Client: My target is a DUF1934 domain-containing protein from Candidatus Avoscillospira: MKRPVFISLKGTQAYGREEPESIELLTQGTMTGRNGKYAISYEETELTGNAGVTTTFLILNPSRVVLTREGAVRSRMVFAEGIKDESFYDLGFGSLLIGICAQKIEVELGENGGRLHIDYTVEIEQSMSSRNSYEITITPLEEGIPCEEPTEK

My starting design is a 63-residue minibinder: SEEEKELTEKIFRIIFKGIFKGSPPKAGEELKKLLSKYDKKNKDKSDSEQIKYLKKLLKKRFK

Predicted complex (target, then binder):
Amino acid sequence: MKRPVFISLKGTQAYGREEPESIELLTQGTMTGRNGKYAISYEETELTGNAGVTTTFLILNPSRVVLTREGAVRSRMVFAEGIKDESFYDLGFGSLLIGICAQKIEVELGENGGRLHIDYTVEIEQSMSSRNSYEITITPLEEGIPCEEPTEK
Amino acid sequence: SEEEKELTEKIFRIIFKGIFKGSPPKAGEELKKLLSKYDKKNKDKSDSEQIKYLKKLLKKRFK
Repeated sequence: MKRPVFISLKGTQAYGREEPESIELLTQGTMTGRNGKYAISYEETELTGNAGVTTTFLILNPSRVVLTREGAVRSRMVFAEGIKDESFYDLGFGSLLIGICAQKIEVELGENGGRLHIDYTVEIEQSMSSRNSYEITITPLEEGIPCEEPTEK
Repeated sequence: SEEEKELTEKIFRIIFKGIFKGSPPKAGEELKKLLSKYDKKNKDKSDSEQIKYLKKLLKKRFK
């Protein structure tokens, strides 16, 4: 049921009066699920600073997505329209309380991938808040021929 | 103060970037170095004291 996919993730973030910042990730991972319920997983790397961590986007329905991290870091964030989810961000020498509230979730996913879009805010220690978005595009990996596996048997 | 405002802006940038990239240990290390550059006494503080100081700076920035 798990299938390999390319994952394109673009995140945006703005706070205060500063210019918005964008972060783009291109990675490989897996996708499983059907009938509007999906799980999209990928391994974090040294590039993201979370080597040994598996990140999963769990799509429960069109208005609820759960982001989990497992391994060297453990966290759970709930994106649910109109609901504030509080979680902890571990800095090593201590933790910060963060609150996440999703304003809009758009799920356009099927068994062959698609798109997930989330508009949300992040509140740090009940003080500074940011406006954020995720734009995630999922493309099946197996539609192509592996570069390093020429035909042999 | 204006030095505190600049420090706080750097702190938020490090935290928000760390949340996006998922790099909390590196973000934590950067924050400890930044705090120690701003206040030399920070190196003598325990982890508990350092996180408390960080949270104080974050709340001071917000209304």

How does it sit?

Consultant: The structures and outcomes here are all computed, with no experiments behind them. Helix 1 lays F12, I15, F16, I19 and F20 across the target's strands, while its R13 pairs with target E18. Helices 2 and 4 meet the target loop around F93, and binder K55 pairs with target E125. Each mutant is compared with the best design so far, the template.

Client: Does I15V/P24L bind better or worse? In helix 1, I15 touches target L96 and I124; in helix 2, P24 touches target V73 and Y89.

Consultant: Better; predicted binding improves, and this becomes the template. V15 keeps the same partners, while L24 lies against target Y89 and L91. Leucine's greater nonpolar reach may outweigh the loss of backbone hydrogen bonds to target Y89, though either edit could be responsible.

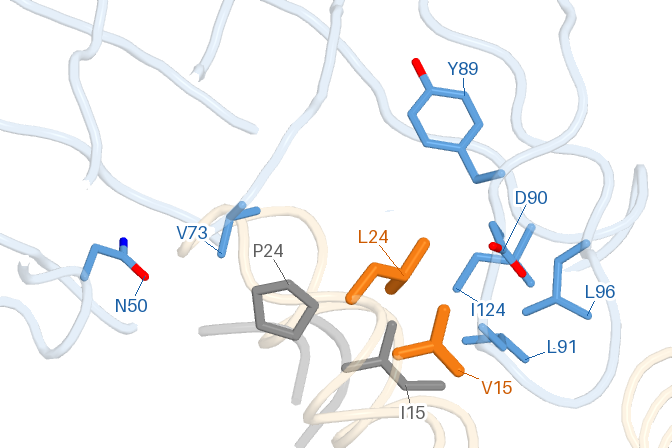
P24L and I15V near target Y89, L91, L96 and I124, with old side chains gray, new ones orange and target residues blue. Only one of the repeated predictions is pictured each time, with dashes for its possible hydrogen bonds; the description keeps to bonds found in a majority of the models.

Client: Where does R13H/G28N stand? R13 touches target Y15 besides its salt bridge, and G28 in helix 2 grazes target L91 and F93.

Consultant: Far behind the template, as predicted binding goes. H13 hydrogen-bonds to target Y15 and N28 meets target F93, but salt bridges to target E18 and E21 disappear. A short, mostly neutral histidine probably suits this acidic patch poorly.

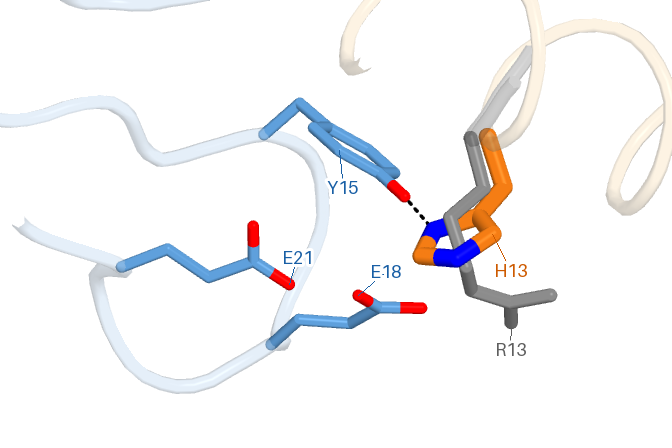
R13H beside target Y15, E18 and E21.

Client: Is F12Y/V15I an improvement? F12 rests on target I124 and M128, and V15 on target L96 and I124.

Consultant: No, it's predicted to be on par, so the template stays. Both residues keep their partners, which suggests that tyrosine's ring can stand in for phenylalanine's here.

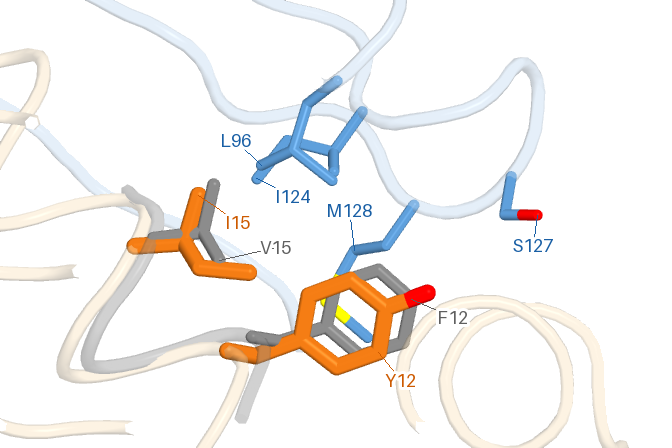
F12Y and V15I beside target L96, I124 and M128.

Client: What does K21Y/P25L do to the interaction? K21 pairs with target E21 and touches target I23; P25 in helix 2 skims target D90 and L91.

Consultant: Nothing notable; the modelled interaction holds, and neither edit is kept. Y21 loses the salt bridge but retains target I23 and a backbone hydrogen bond to target N50. L25 settles against target D90 and L91, perhaps compensating.

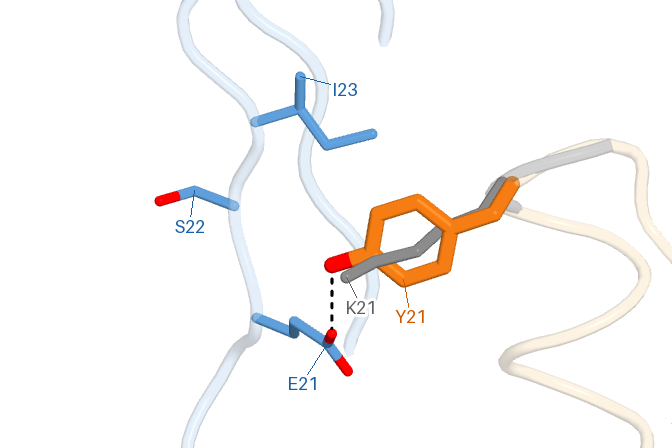
K21Y near target E21, S22 and I23.

Client: Does F12D/R13F leave binding unchanged? It replaces the ring on target I124 and M128, and the arginine on target Y15 and E18.

Consultant: No, predicted binding goes down. D12 hardly reaches the target, and F13 lies against target E21. The likely trouble is twofold: a charge now faces a nonpolar patch, and a nonpolar ring faces acids.

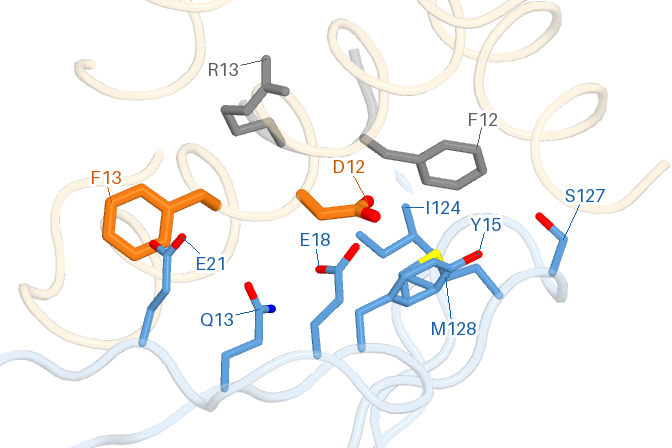
F12D and R13F with target Y15, E18, E21, I124 and M128.

Client: Is F20N/K55A better or worse? F20 covers target G11, T12, Q13, E21 and I23. K55, in helix 4, pairs with target E125, touches target L96 and hydrogen-bonds to the backbone of target S95.

Consultant: Much worse; predicted binding drops sharply. N20 finds hydrogen bonds to target R69, Y120 and Y134, while A55 scarcely reaches target E125. Those bonds apparently cannot replace both the ring's packing and the lysine's contacts.

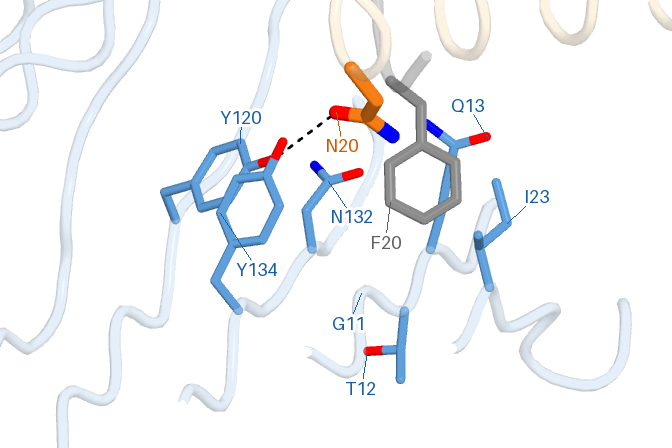
F20N among target G11, Q13, I23, Y120 and Y134.

Client: Where does F16V/K55Y fall? Alongside that same lysine, it changes F16, which nestles among target Y15, V122, I124 and M128 through S130.

Consultant: Far behind the template in the predictions. V16 reaches only target Q13 and V122, and Y55 keeps the lysine's partners without the salt bridge. Valine probably underfills the site, and the lost charge may add to the cost.

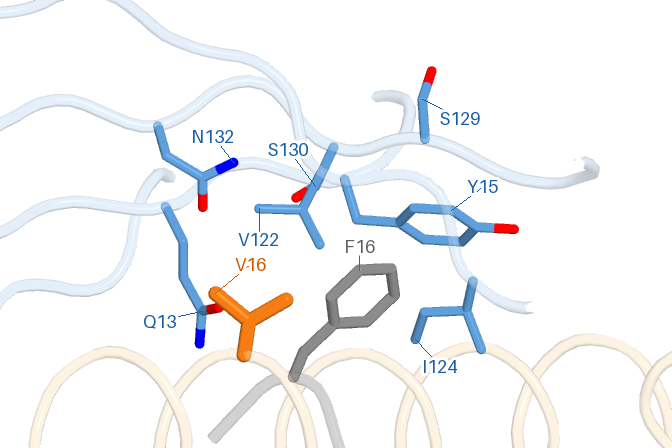
F16V among target Q13, Y15, V122, I124 and S130.

Client: Does F12Q/I51F improve things? F12 sits on target I124 and M128, and I51 in helix 4 on target F93 and G94.

Consultant: No, it's a predicted step backward. Q12 keeps only target M128. F51 spreads onto target S95 and L96, which binder K55 stops touching, so the larger ring may be displacing a useful neighbor.

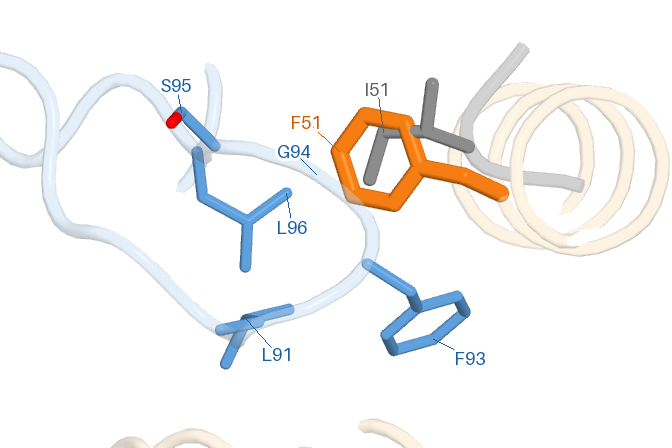
I51F beside target F93, G94, S95 and L96.

Client: Say what S23N/E29R does. S23, in the loop after helix 1, brushes target N50; E29 in helix 2 has no lasting contact.

Consultant: It tightens the predicted interaction, and both edits join I15V/P24L in the template. N23 hydrogen-bonds to target N50, plausibly because its amide reaches farther, and binder L58 gains contact with target L96. R29 has no steady partner, but its charge could help against this acidic target.

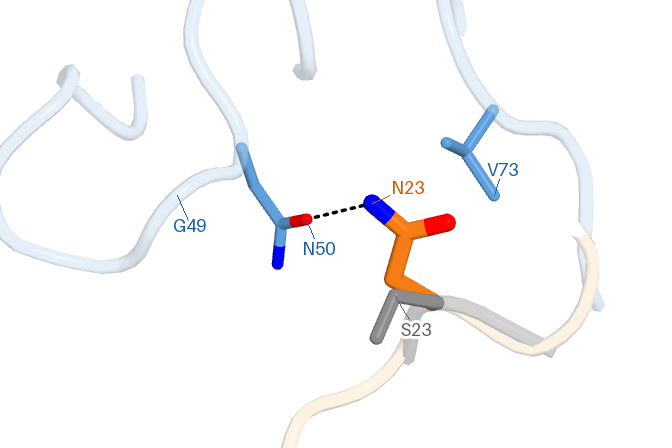
S23N near target G49, N50 and V73.

Client: Is binding unchanged with P25L/Q50N? P25 skims target V73, D90 and L91, and binder Q50 in helix 4 touches target F93.

Consultant: No, computed binding goes down. L25 meets target D90 and L91 and binder N50 keeps target F93, but binder N23 loses its hydrogen bond. That loss may explain why this mutant suffers while the earlier one carrying P25L holds level.

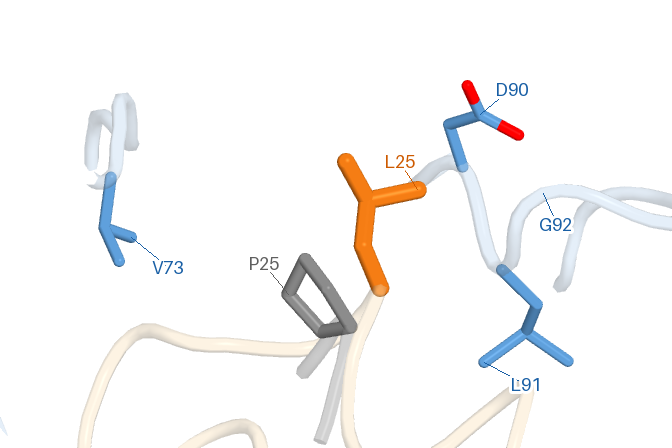
P25L near target V73, D90 and L91.

Client: Does F12M/P25L bind better or worse? It changes that proline along with the ring on target I124 and M128.

Consultant: Worse; predicted binding drops. M12 touches target Y15 and M128 but loses target I124, and L25 meets only target D90. A flexible chain may cover this patch less well than a ring, although P25L could share the blame.

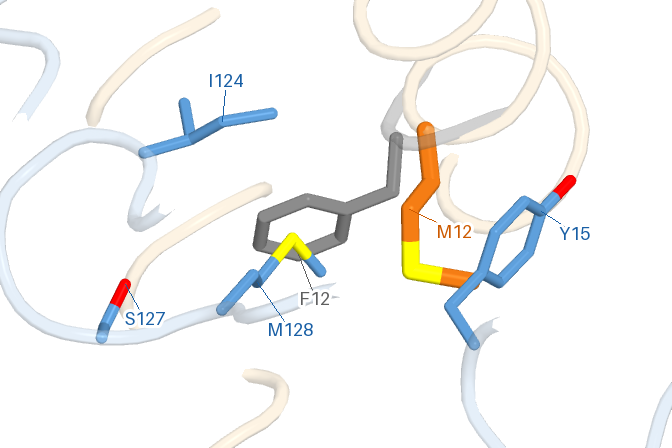
F12M beside target Y15, I124 and M128.

Client: Where does Q50N/L58F stand? Both are in helix 4: Q50 touches target F93, and L58 touches target L96 and makes a backbone hydrogen bond to target S127.

Consultant: Behind the template, by prediction. Binder N50 keeps its partner, but F58 shifts to target I124 and M128, and binder F12 loses target I124. The two rings may compete for one patch.

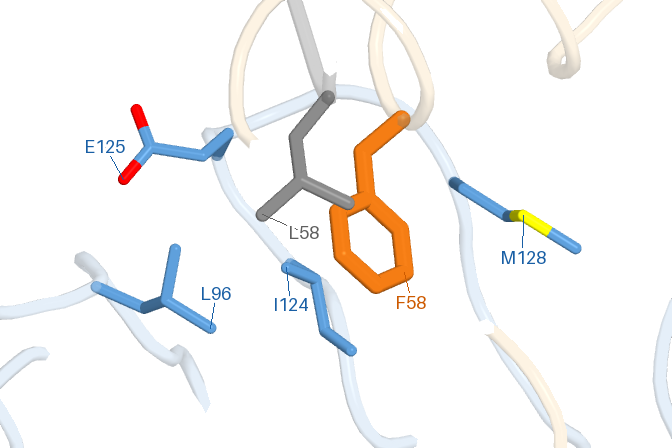
L58F near target L96, I124 and M128.

Client: Is L31A/K52R an improvement? L31 in helix 2 leans on target L91 and F93; K52 in helix 4 has no steady partner.

Consultant: No, it's computed to be on par, and the template stays. Neither new residue holds a target contact, so the leucine's packing appears dispensable.

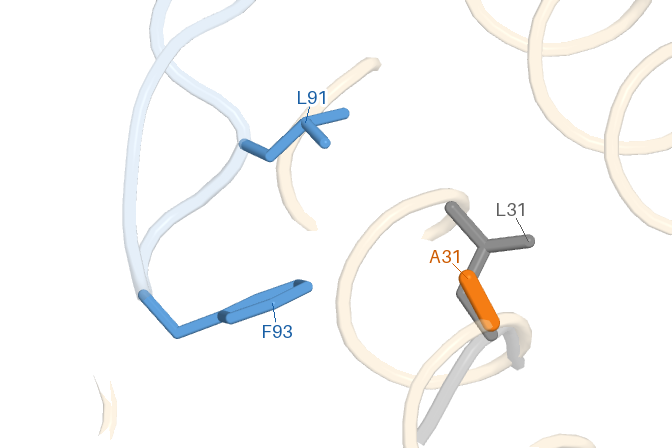
L31A beside target L91 and F93.

Client: What does F20M/K55R do? F20 spans target G11 through Q13 and E21 through I23, while K55 engages target S95, L96 and E125.

Consultant: Nothing notable; the predicted interaction holds, and neither edit is kept. M20 still covers target Q13, E21 and I23. R55 loses the hydrogen bond to target S95 but keeps the salt bridge. A long nonpolar chain and a positive charge seem adequate substitutes.

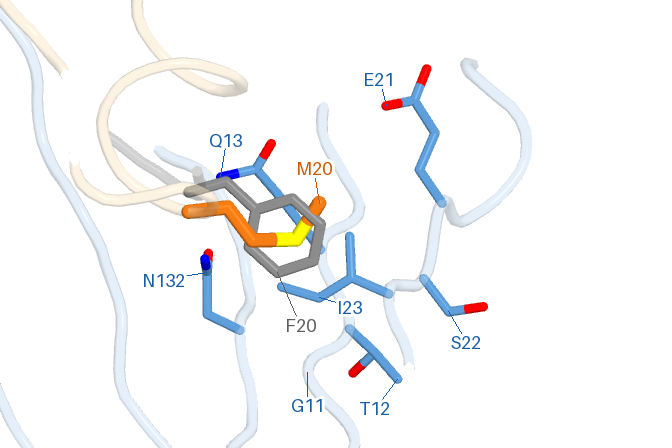
F20M among target G11, Q13, E21 and I23.

Client: Does F16Y/L58I leave binding unchanged? F16 fills the site between target Y15, V122 and M128, and L58 contacts target L96 and S127.

Consultant: No, modelled binding goes down. Y16 adds hydrogen bonds to the backbone of target V122, M128 and S130, while I58 trades its partners for target I124. Burying a hydroxyl may cost more than those bonds return, or the leucine may be what is missed.

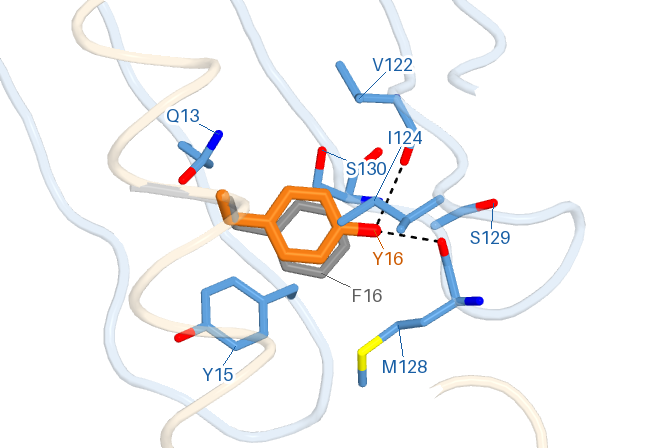
F16Y among target Y15, V122, M128 and S130.

Client: And F16V/L58E, replacing the same two residues: better or worse?

Consultant: Far worse; predicted binding falls steeply. V16 again reaches only target Q13 and V122, E58 makes little contact, and binder I19 loses target V122 and I124. Both mutants with F16V fare very badly, which points to a need for bulk there, though neither isolates it.

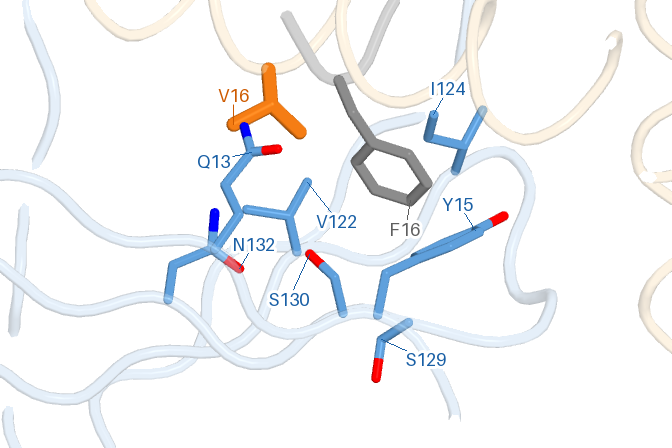
F16V with target Q13, Y15, V122 and I124.

Client: How does F20L/L24D compare? F20 lies across the strands bearing target Q13 and I23, and L24 rests on target Y89 and L91.

Consultant: It's predicted far behind the template. L20 touches target G11, I23 and Y134, while D24 exchanges its packing for a backbone hydrogen bond to target Y89. Aspartate probably suits that nonpolar spot poorly, and leucine covers less than the ring does.

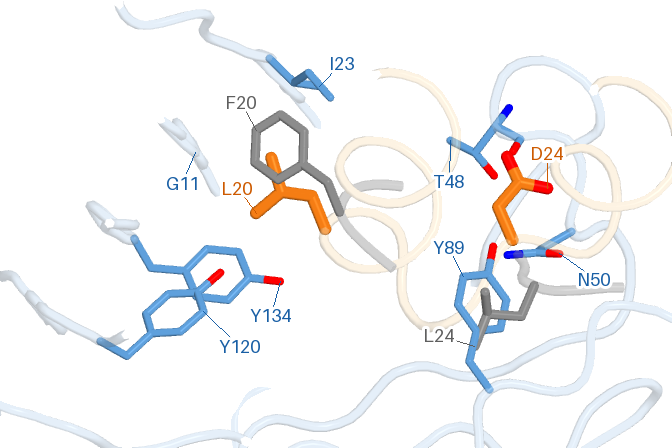
F20L and L24D with target G11, I23, Y89 and Y134.

Client: Is K21Q/G22Y an improvement? K21 touches target I23 and has a backbone hydrogen bond to target N50; loop residue G22 grazes target N50, R69 and V73.

Consultant: No, the predictions make it a step backward. Q21 keeps that bond but loses target I23. Y22 adds a backbone bond to target N50 and meets target R69, V73 and S75, yet binder N23 loses its hydrogen bond. The loop may need glycine's flexibility.

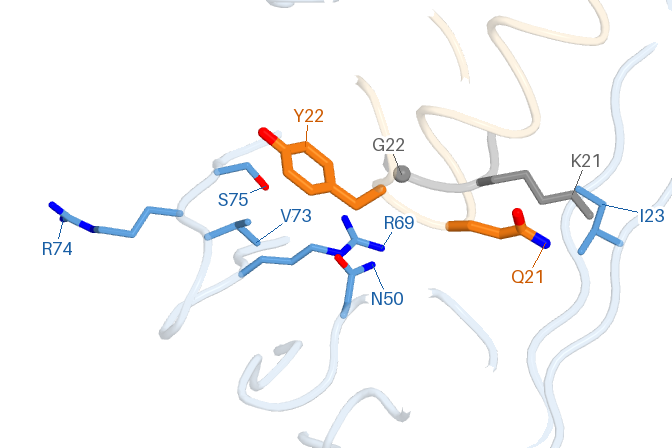
G22Y and K21Q near target I23, N50, R69, V73 and S75.

Client: Say what F12S/P25I does. F12 covers target I124 and M128, and P25 lightly meets target V73, D90 and L91.

Consultant: It loosens the modelled interaction. I25 gains packing against target D90 and L91, but S12 makes only glancing contact, and binder F20 slips off target Q13, E21 and S22. Serine is probably too small to replace the ring.

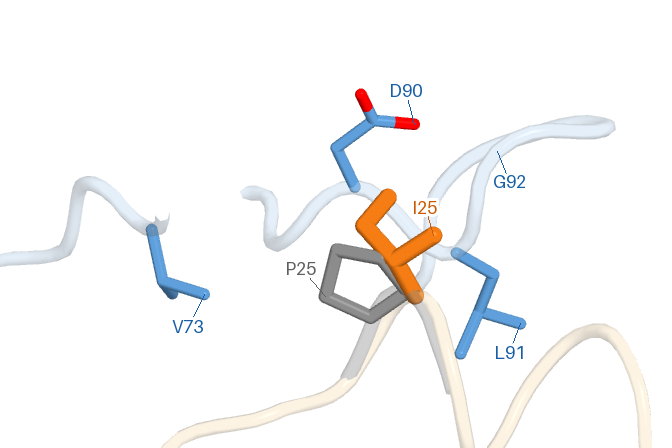
P25I near target V73, D90 and L91.

Client: Which design is best overall?

Consultant: The one carrying I15V/S23N/P24L/E29R, which has a confidently modelled interface and is predicted to bind far better than the start: SEEEKELTEKIFRIVFKGIFKGNLPKAGRELKKLLSKYDKKNKDKSDSEQIKYLKKLLKKRFK

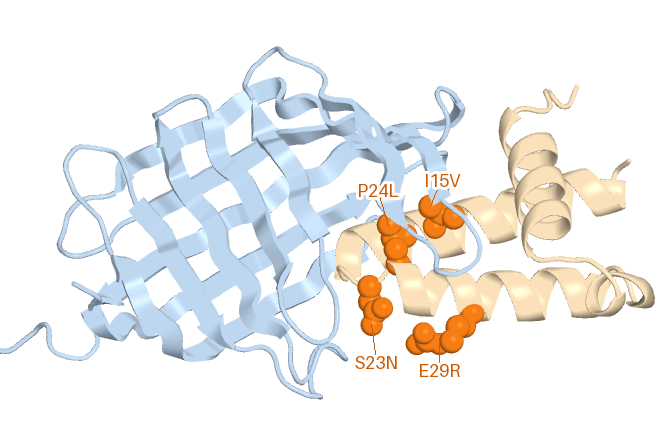
The final complex, with the target pale blue, the binder pale orange and the side chains changed from the start as orange spheres.

Client: So what does this target want from a binder?

Consultant: The predictions favor a nonpolar face on helix 1: an aromatic ring at 12, valine or isoleucine at 15, phenylalanine at 16, and phenylalanine or methionine at 20. Around it, they favor arginine at 13 for target E18, a positive charge at 55 for target E125, and leucines at 24 and 58 for target Y89, L91 and L96. In the binder's loop, they lean toward glycine at 22 and an asparagine at 23 that reaches target N50.

They argue against shrinking 16, putting polar or acidic side chains in place of the rings at 12 and 20 or the leucines at 24 and 58, and adding rings at 51 or 58. Extra bulk at 25 shows no benefit, while 31 seems forgiving. Because the edits come in pairs, each preference for a single position remains an inference.